Mutating a minibinder against a polyhydroxyalkanoic acid system protein

The target is the polyhydroxyalkanoic acid system protein from Candidatus Accumulibacter.

Target sequence: MSDINIRRQHGKTRADARSSAEHMASELKEEFDLDYAWNGDVMRFKRPGLTGELSLDDSEVTLHIHLGFLLFALKPTIEREVHRFFDENFPT

Starting binder: MKRERAERFLARLFQRQMEALEEAVRRNPHLRPYIEDDFVAFAIFFAFIFALFAAASHHHHHGGGGTRRVFRLFLRYVRRFRRRLRRA

Backbone model:
């Protein structure tokens, strides 16, 4: 099981959220060779071990990530802890 | 303070994964190329999680200067750890 899906309010305008996402992706491209492209307000990204997409609308950001690591011993714990973290600190 | 607690949680989660990867390399040196890919994938995943946290915890008046600064500190830490993985 390698899919992580997170949906949360971004609390910005769509344009500001898009600009923030683009800035982060460009830094990750420079540091880690992350390949990404936008199609409208959906960014798809990939590199060895990780693919996914980030989607924006006027209020929410949705992140869908496939993790392909062979040695990711804490993956089930990480999925559970990430969801618990967002549920506890940012209810709905 | 929700932001400080959340930052400590994310740092602890990242540190646990880094320690597990270091141990795996130490026990199985032939796995280093695969572990480096796993580390980079995890670092990217963590960066996206951090960005979502920053977006969800904003307080509107002072912009995102602090968020970008924290993200850069995170990348600096990742570079240091990546160098450690490559050294052996």
């Amino acid at each position: 099981m390698s899919d992580i899906n997170i949906r949360r309010q971004h609390g910005k305008t769509r344009a500001d959220a898009r600009s923030s996402a683009e800035h982060m992706a460009s830094e990750l491209k420079e540091e880690f060779d992350l390949d990404y492209a936008w199609n409208g307000d959906v960014m798809r990204f990939k590199r060895p071990g990780l693919t996914g997409e980030l989607s924006l609308d006027d209020s929410e950001v949705t992140l869908h990530i496939h993790l392909g690591f062979l040695l990711f011993a804490l993956k089930p714990t990480i999925e559970r802890e990430v969801h618990r973290f967002f549920d506890e600190n940012f209810p709905t | 303070m929700k932001r400080e607690r959340a930052e400590r949680f994310l740092a602890r989660l990242f540190q646990r994964q880094m320690e597990a990867l270091e141990e795996a390399v130490r026990r199985n040196p032939h796995l280093r190329p695969y572990i480096e890919d796993d580390f980079v994938a995890f670092a990217i995943f963590f960066a996206f999680i951090f960005a979502l946290f920053a977006a969800a915890s904003h307080h509107h008046h002072h912009g995102g200067g602090g968020t970008r600064r924290v993200f850069r500190l995170f990348l600096r830490y990742v570079r240091r750890f990546r160098r450690r993985l490559r050294r052996a």

Nothing here rests on measurement: every structure and every effect on binding is a prediction.

Mutant 1. We change the binder's F to L at position 9, Q to L at 17, A to D at 51 and F to M at 71. In the parent, our best design so far, F9 rests on target E81 and F85, Q17 grazes the target, A51 meets target M24, and F71 covers target M24, E27 and L28. Computed binding goes down. The mutant has no reliable placement, perhaps because D51 brings a charge against the greasy target M24, though the other mutations may share the blame.

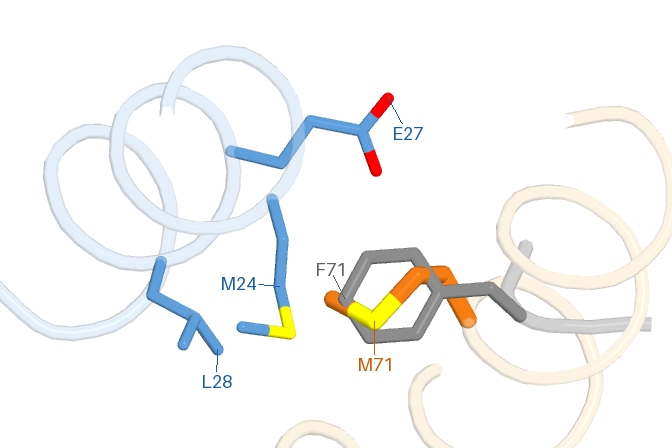
F to M at position 71, overlaid on the parent's pose, with the old side chain gray, the new one orange and target M24, E27 and L28 blue. Here and below, any dashes link polar atoms that lie close in one sampled model; the text counts only contacts that most of the models share.

Mutant 2. Here we make F to V at position 9, I to L at 35, L to F at 52 and H to W at 58. Binder L52 nestles among target I6, V61, L63 and F86, and F9 lies on target E81 and F85, while I35 and H58 make little or no contact. This is a poorer predicted binder, with no dependable pose. A rigid ring may crowd the space around position 52, but shrinking F9 could also matter.

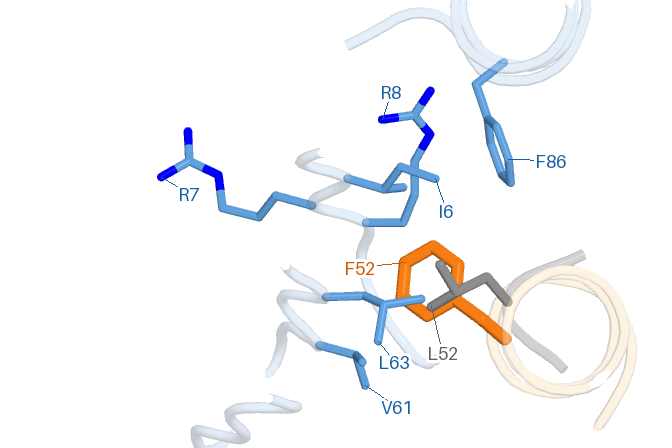
L to F at position 52, among target I6, V61, L63 and F86.

Mutant 3. The mutations are D to L at position 37, I to L at 44, F to Y at 48 and R to W at 82. Binder D37 forms a salt bridge with target R47, I44 and F48 fill a hydrophobic patch around target L28 and L34, and R82 skims target E31 and F32. The ranking hardly moves, so we keep the parent. The pose shifts: Y48 hydrogen-bonds to the backbone of target V61, L44 stays on target L28 and L50, L37 finds target G49 and F69, and W82 meets target F32. New packing may offset the lost salt bridge.

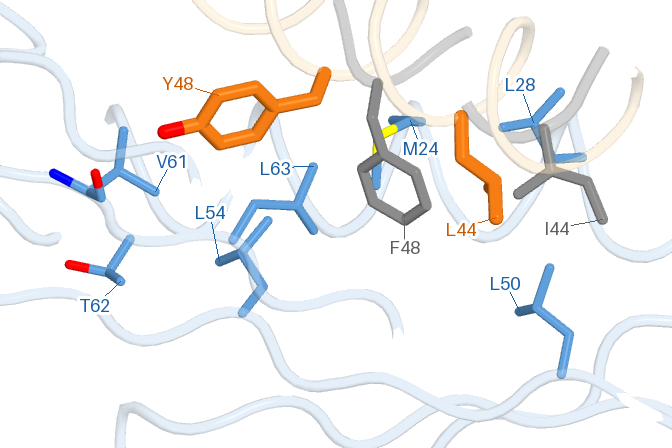
F to Y at position 48 and I to L at 44, with target L28, L50, L54, V61 and L63.

Mutant 4. We try A to S at position 6, R to K at 68, R to N at 79 and R to M at 82. Binder A6 touches target F85, R68 hydrogen-bonds to target H23, and R79 pairs with target E31, which R82 only brushes. Computed binding holds about steady. K68 still touches target H23 and N79 hydrogen-bonds to target E31, while S6 and M82 make no lasting contact. The salt bridge appears dispensable.

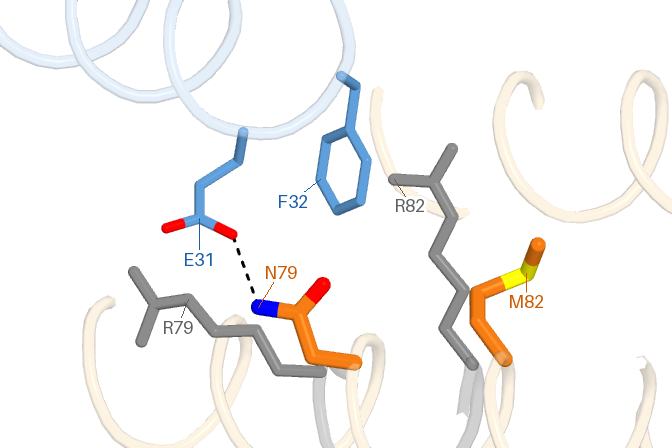
R to N at position 79 and R to M at 82, beside target E31 and F32.

Mutant 5. Take D to A at position 38, where the aspartate hydrogen-bonds to the backbone of target L71. The mutant ranks about level with the parent. Alanine now leans on that leucine, and contacts gained and lost elsewhere may roughly cancel.

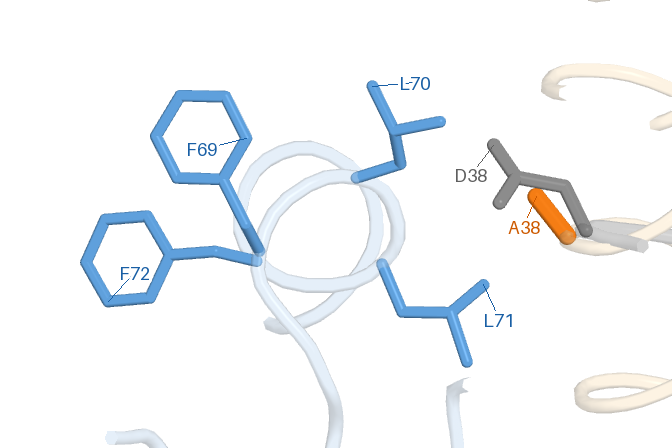
D to A at position 38, beside target F69, L70, L71 and F72.

Mutant 6. Next is F to Y at position 53, whose ring lies against target F85 and F90. Computed binding is essentially unchanged. Tyrosine keeps both partners and adds target F86, suggesting that the hydroxyl fits but offers little.

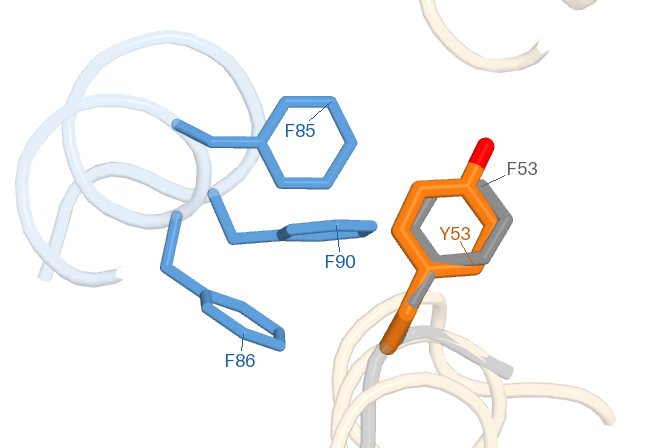
F to Y at position 53, with target F85, F86 and F90.

Mutant 7. We combine Q to L at position 17, A to M at 47, F to A at 53 and L to A at 75. Binder Q17 is peripheral, A47 meets target L28, F53 meets target F85 and F90, and L75 meets target F32. It ranks much the same. M47 and A53 keep their partners, while L17 and A75 make only glancing contact. The ring at 53 seems unnecessary, although opposing effects could be hidden here.

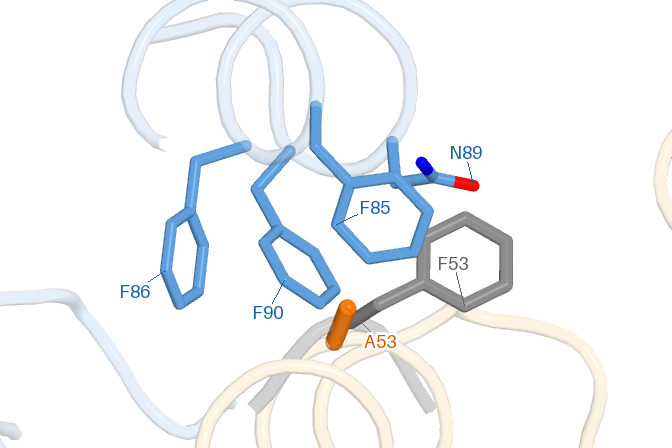
F to A at position 53, with target F85, F86, N89 and F90.

Mutant 8. Consider L to M at position 52, the leucine among target I6, V61, L63 and F86. Predicted binding barely changes. Methionine retains only target V61 and L63, yet a flexible hydrophobic chain of similar size apparently suffices.

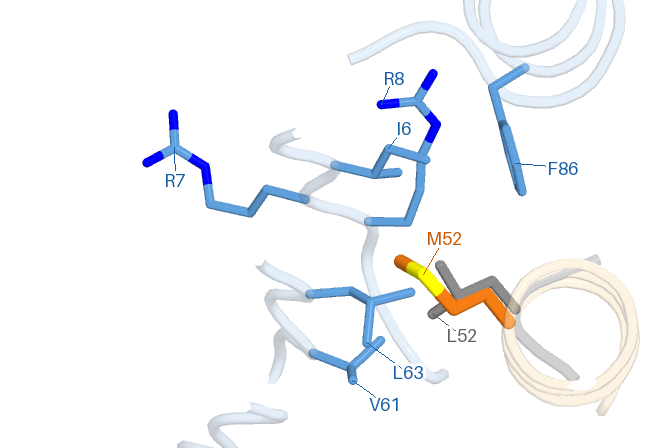
L to M at position 52, among target I6, V61, L63 and F86.

Mutant 9. Now A to W at position 41, where alanine sits against target G49 and L50. The mutant ranks worse and cannot be placed with confidence. The helix probably passes too close to this target loop to admit a bulky indole.

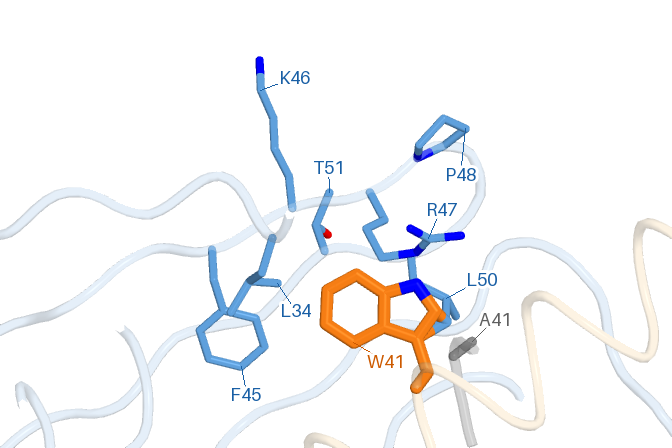
A to W at position 41, near target R47, P48 and L50.

Mutant 10. This carries K to R at position 2, L to F at 21, F to L at 48 and R to M at 79. Binder F48 reaches target M24, L28, L34, F45, L54 and L63, R79 pairs with target E31, and K2 and L21 are scarcely involved. Computed binding stays about where it was. L48 contacts target L28, F45 and I65, F21 finds target L71, and M79 finds target F32. Those outlying contacts may compensate for the smaller side chain at 48.

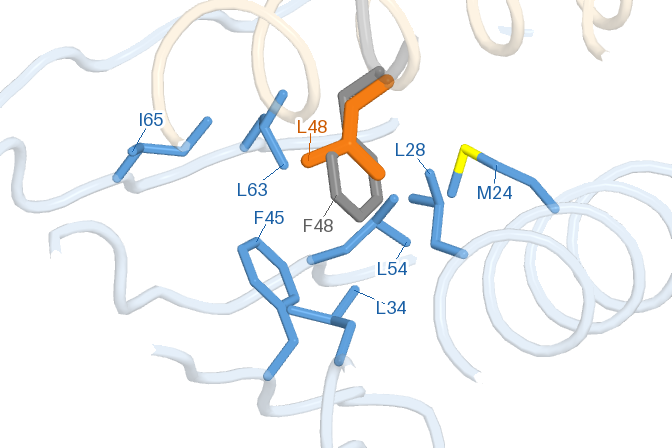
F to L at position 48, amid target M24, L28, L34, F45, L54, L63 and I65.

Mutant 11. We make D to M at position 37, D to P at 38, H to S at 60 and R to Y at 72. The aspartates bond to target R47 and the backbone of target L71, respectively, while H60 is free and R72 grazes target E27. The result is a poorer predicted binder, with an uncertain pose. Each aspartate has been replaced before without overall cost, so proline may be disturbing the helix, or losing both may be too much.

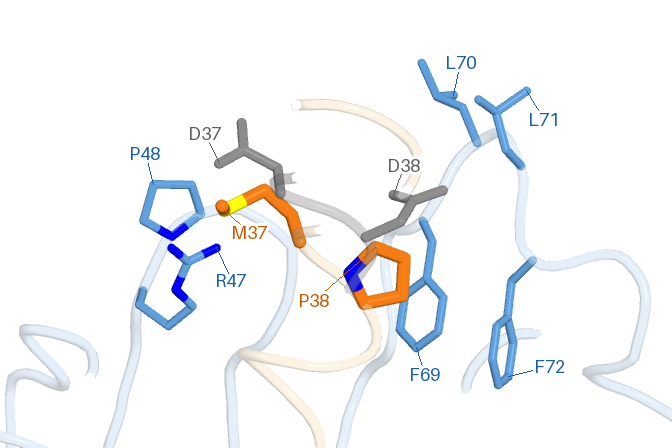
D to M at position 37 and D to P at 38, overlaid on the parent's pose near target R47, P48, F69 and L71.

Mutant 12. The mutations are Q to L at position 17, D to A at 38, I to T at 44 and H to G at 58. Binder I44 contacts target L28, F32, L34, R47 and L50, D38 bonds to target L71, and Q17 and H58 sit at the margins. Computed binding goes down, and no trustworthy pose emerges. The first two mutations were tolerated earlier, so suspicion falls on the small, polar threonine in a hydrophobic site, without clearing the glycine.

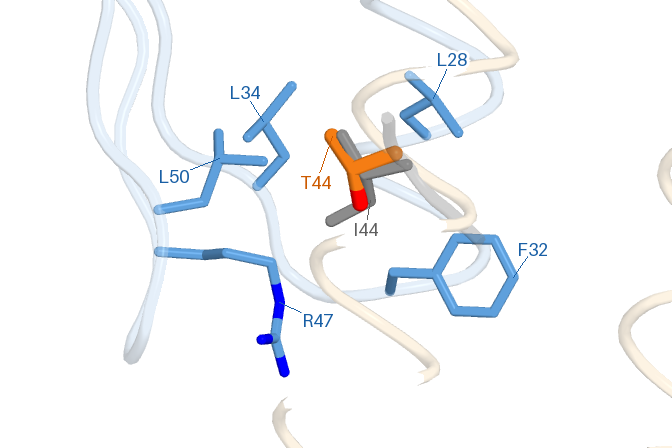
I to T at position 44, among target L28, F32, L34, R47 and L50.

Mutant 13. We try L to A at position 75 alone, where leucine rests on target F32. It ranks better and becomes the parent. Alanine still touches that ring, and binder F9, F46 and I49 gain contacts with target R84, V82 and F85, respectively, though the R79 salt bridge to target E31 goes. Less bulk may let the binder settle differently, a benefit possibly masked by the other mutations in mutant 7.

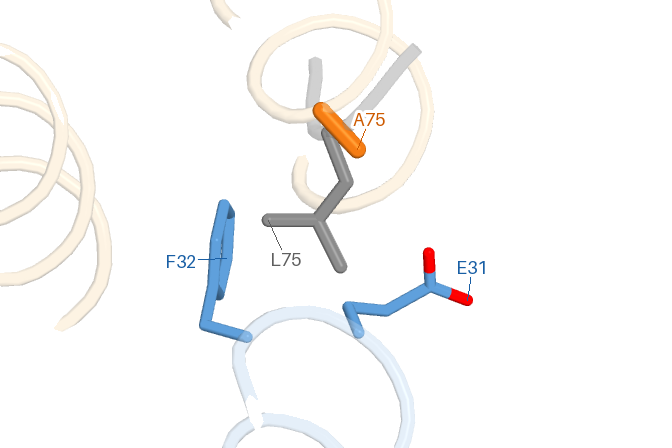
L to A at position 75, with the earlier binder overlaid on the mutant's pose beside target E31 and F32.

Mutant 14. With A75 in place, we make K to I at position 2, L to H at 21, F to S at 42 and F to N at 45. Binder K2 brushes target N89, L21 touches target L70, F42 touches target I78, and binder F45 spans target I4, I6, I65, I78 and V82. Computed binding goes down sharply, leaving no credible pose. Trading both rings for small polar groups probably strips away central hydrophobic packing, although neither mutation is tested alone.

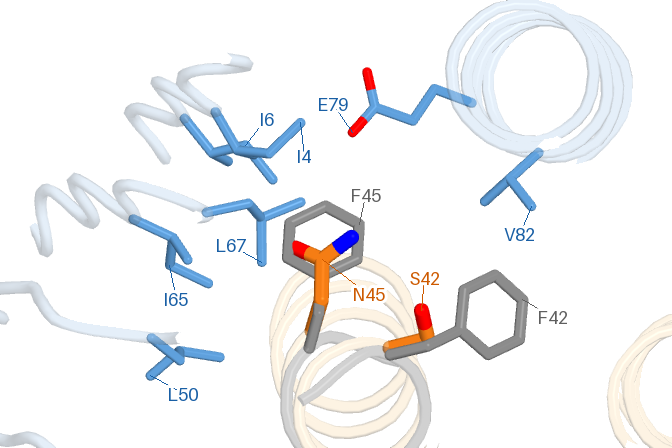
F to S at position 42 and F to N at 45, with target I4, I6, I65 and V82.

Mutant 15. Next, L to M at position 10, which contacts target F85. The ranking is about even, and the parent stays. Methionine keeps that contact, so either hydrophobic chain seems adequate.

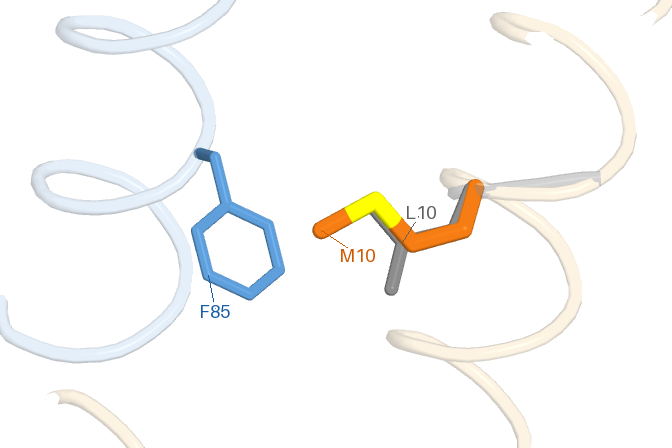
L to M at position 10, beside target F85.

Mutant 16. Take V to P at position 78, a valine that just grazes target F32. This ranks worse. Proline makes no steady contact, and the contacts gained in mutant 13 disappear while others form. Lacking a backbone NH, proline may distort the third helix.

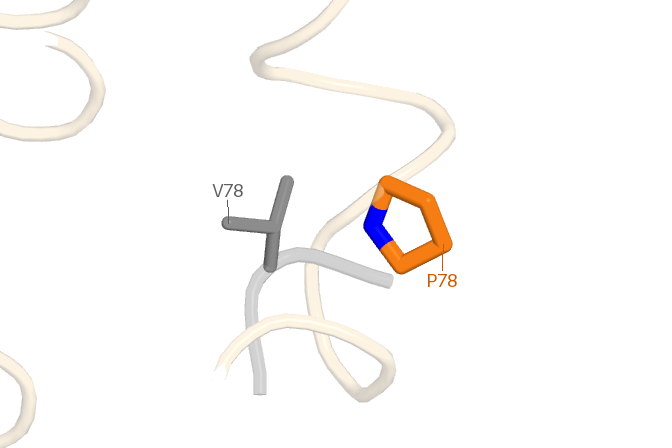
V to P at position 78, with no target residue near enough to draw.

Mutant 17. At the same valine beside target F32, we try V to M at position 78. Computed binding goes down. Methionine has no lasting target contact, binder A43 loses target F32, and L10 loses target F85. Since methionine suits helices, both results may reflect a need for valine's compact shape, though the contacts do not settle this.

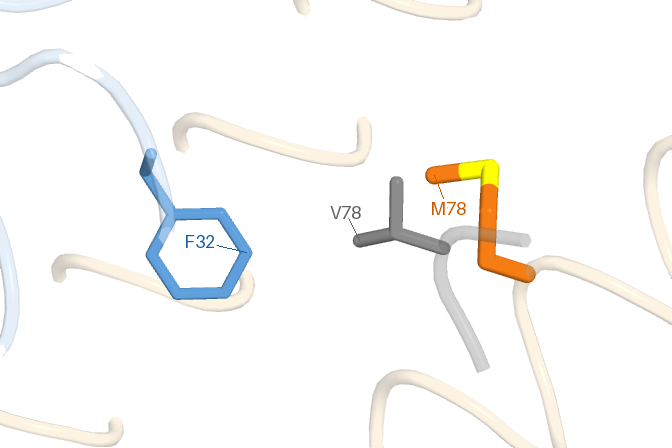
V to M at position 78, near target F32.

Mutant 18. We combine K to A at position 2, A to F at 51, A to L at 55 and H to Y at 60. Binder A51 touches target M24, A55 skims target H10 and K12, and K2 and H60 make little or no contact. This is a better predicted binder, and all four mutations pass into the parent. F51 spreads across target S20, A21, M24 and L54, and L55 reaches target H10, K12 and V61, while A2 and Y60 stay marginal. The larger side chains plausibly fill space the alanines left empty, but we cannot apportion the credit.

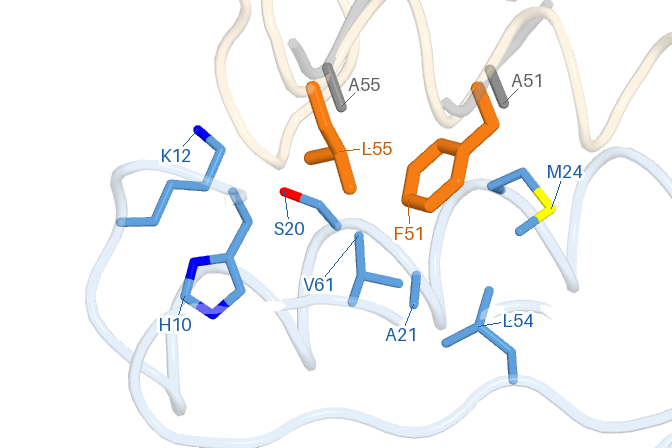
A to F at position 51 and A to L at 55, with target H10, K12, S20, A21, M24, L54 and V61.

Mutant 19. Here we make A to E at position 20, A to M at 47, F to A at 53 and F to L at 71. Binder A20 has no steady partner, A47 brushes target L28, F53 meets target F85, N89 and F90, and F71 covers target M24, E27 and L28. Computed binding goes up, and we keep all four. M47 now covers target M24 and L28, L71 lies on target E27, E31 and F32, A53 meets target F85, F86 and F90, and E20 stays free. M47 and A53 brought no net gain in mutant 7, so context seems to matter: perhaps L71 makes room for the methionine.

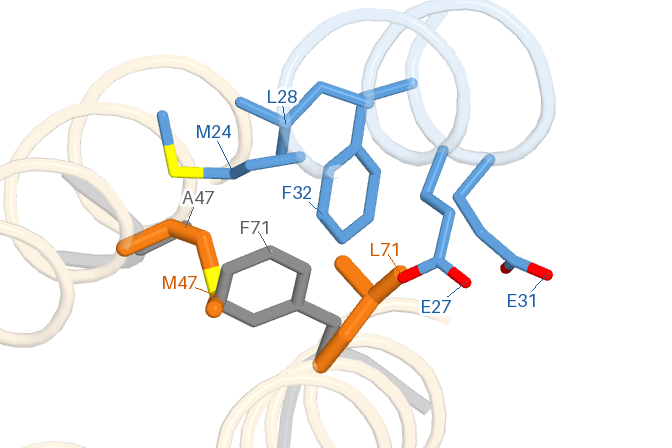
F to L at position 71 and A to M at 47, with target M24, E27, L28, E31 and F32.

Mutant 19 is the best design overall. It ranks far better than the start, and its interface is predicted with confidence.

Final binder: MARERAERFLARLFQRQMEELEEAVRRNPHLRPYIEDDFVAFAIFFMFIFFLAALASHHYHHGGGGTRRVLRLFARYVRRFRRRLRRA

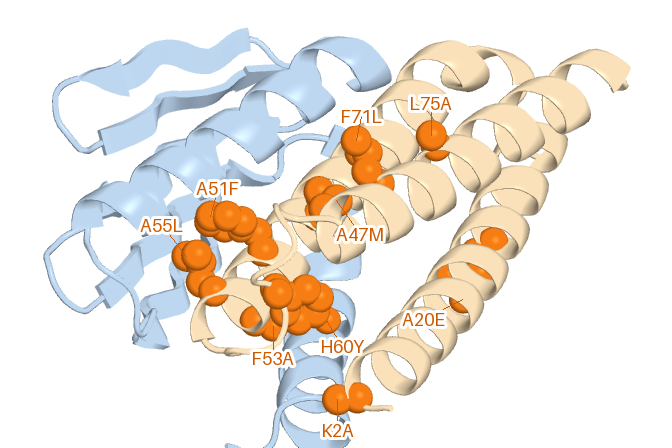
The whole final complex, with the target pale blue, the binder pale orange and side chains that differ from the start as orange spheres.

So what does this target want? The predictions favor a long hydrophobic surface on the binder's second helix, carried by I44, F45, F48, I49 and L52. They favor extending it with methionine at 47, an aromatic ring at 51 and leucine at 55, toward target L28, M24 and V61, though these arrive only in combination. Around this core, binder F9 and L10 cover target F85, and leucine at 71 reaches target F32.

Elsewhere the predictions favor compact side chains: alanine at binder positions 41 and 75, and valine at 78. Alanine is also enough at 53, and individual polar contacts at the rim look replaceable. Avoid bulk at 41, and proline or methionine at 78. On the less direct evidence of combined mutations, also avoid polar or charged residues at 42, 44, 45 and 51, a ring at 52, and proline at 38.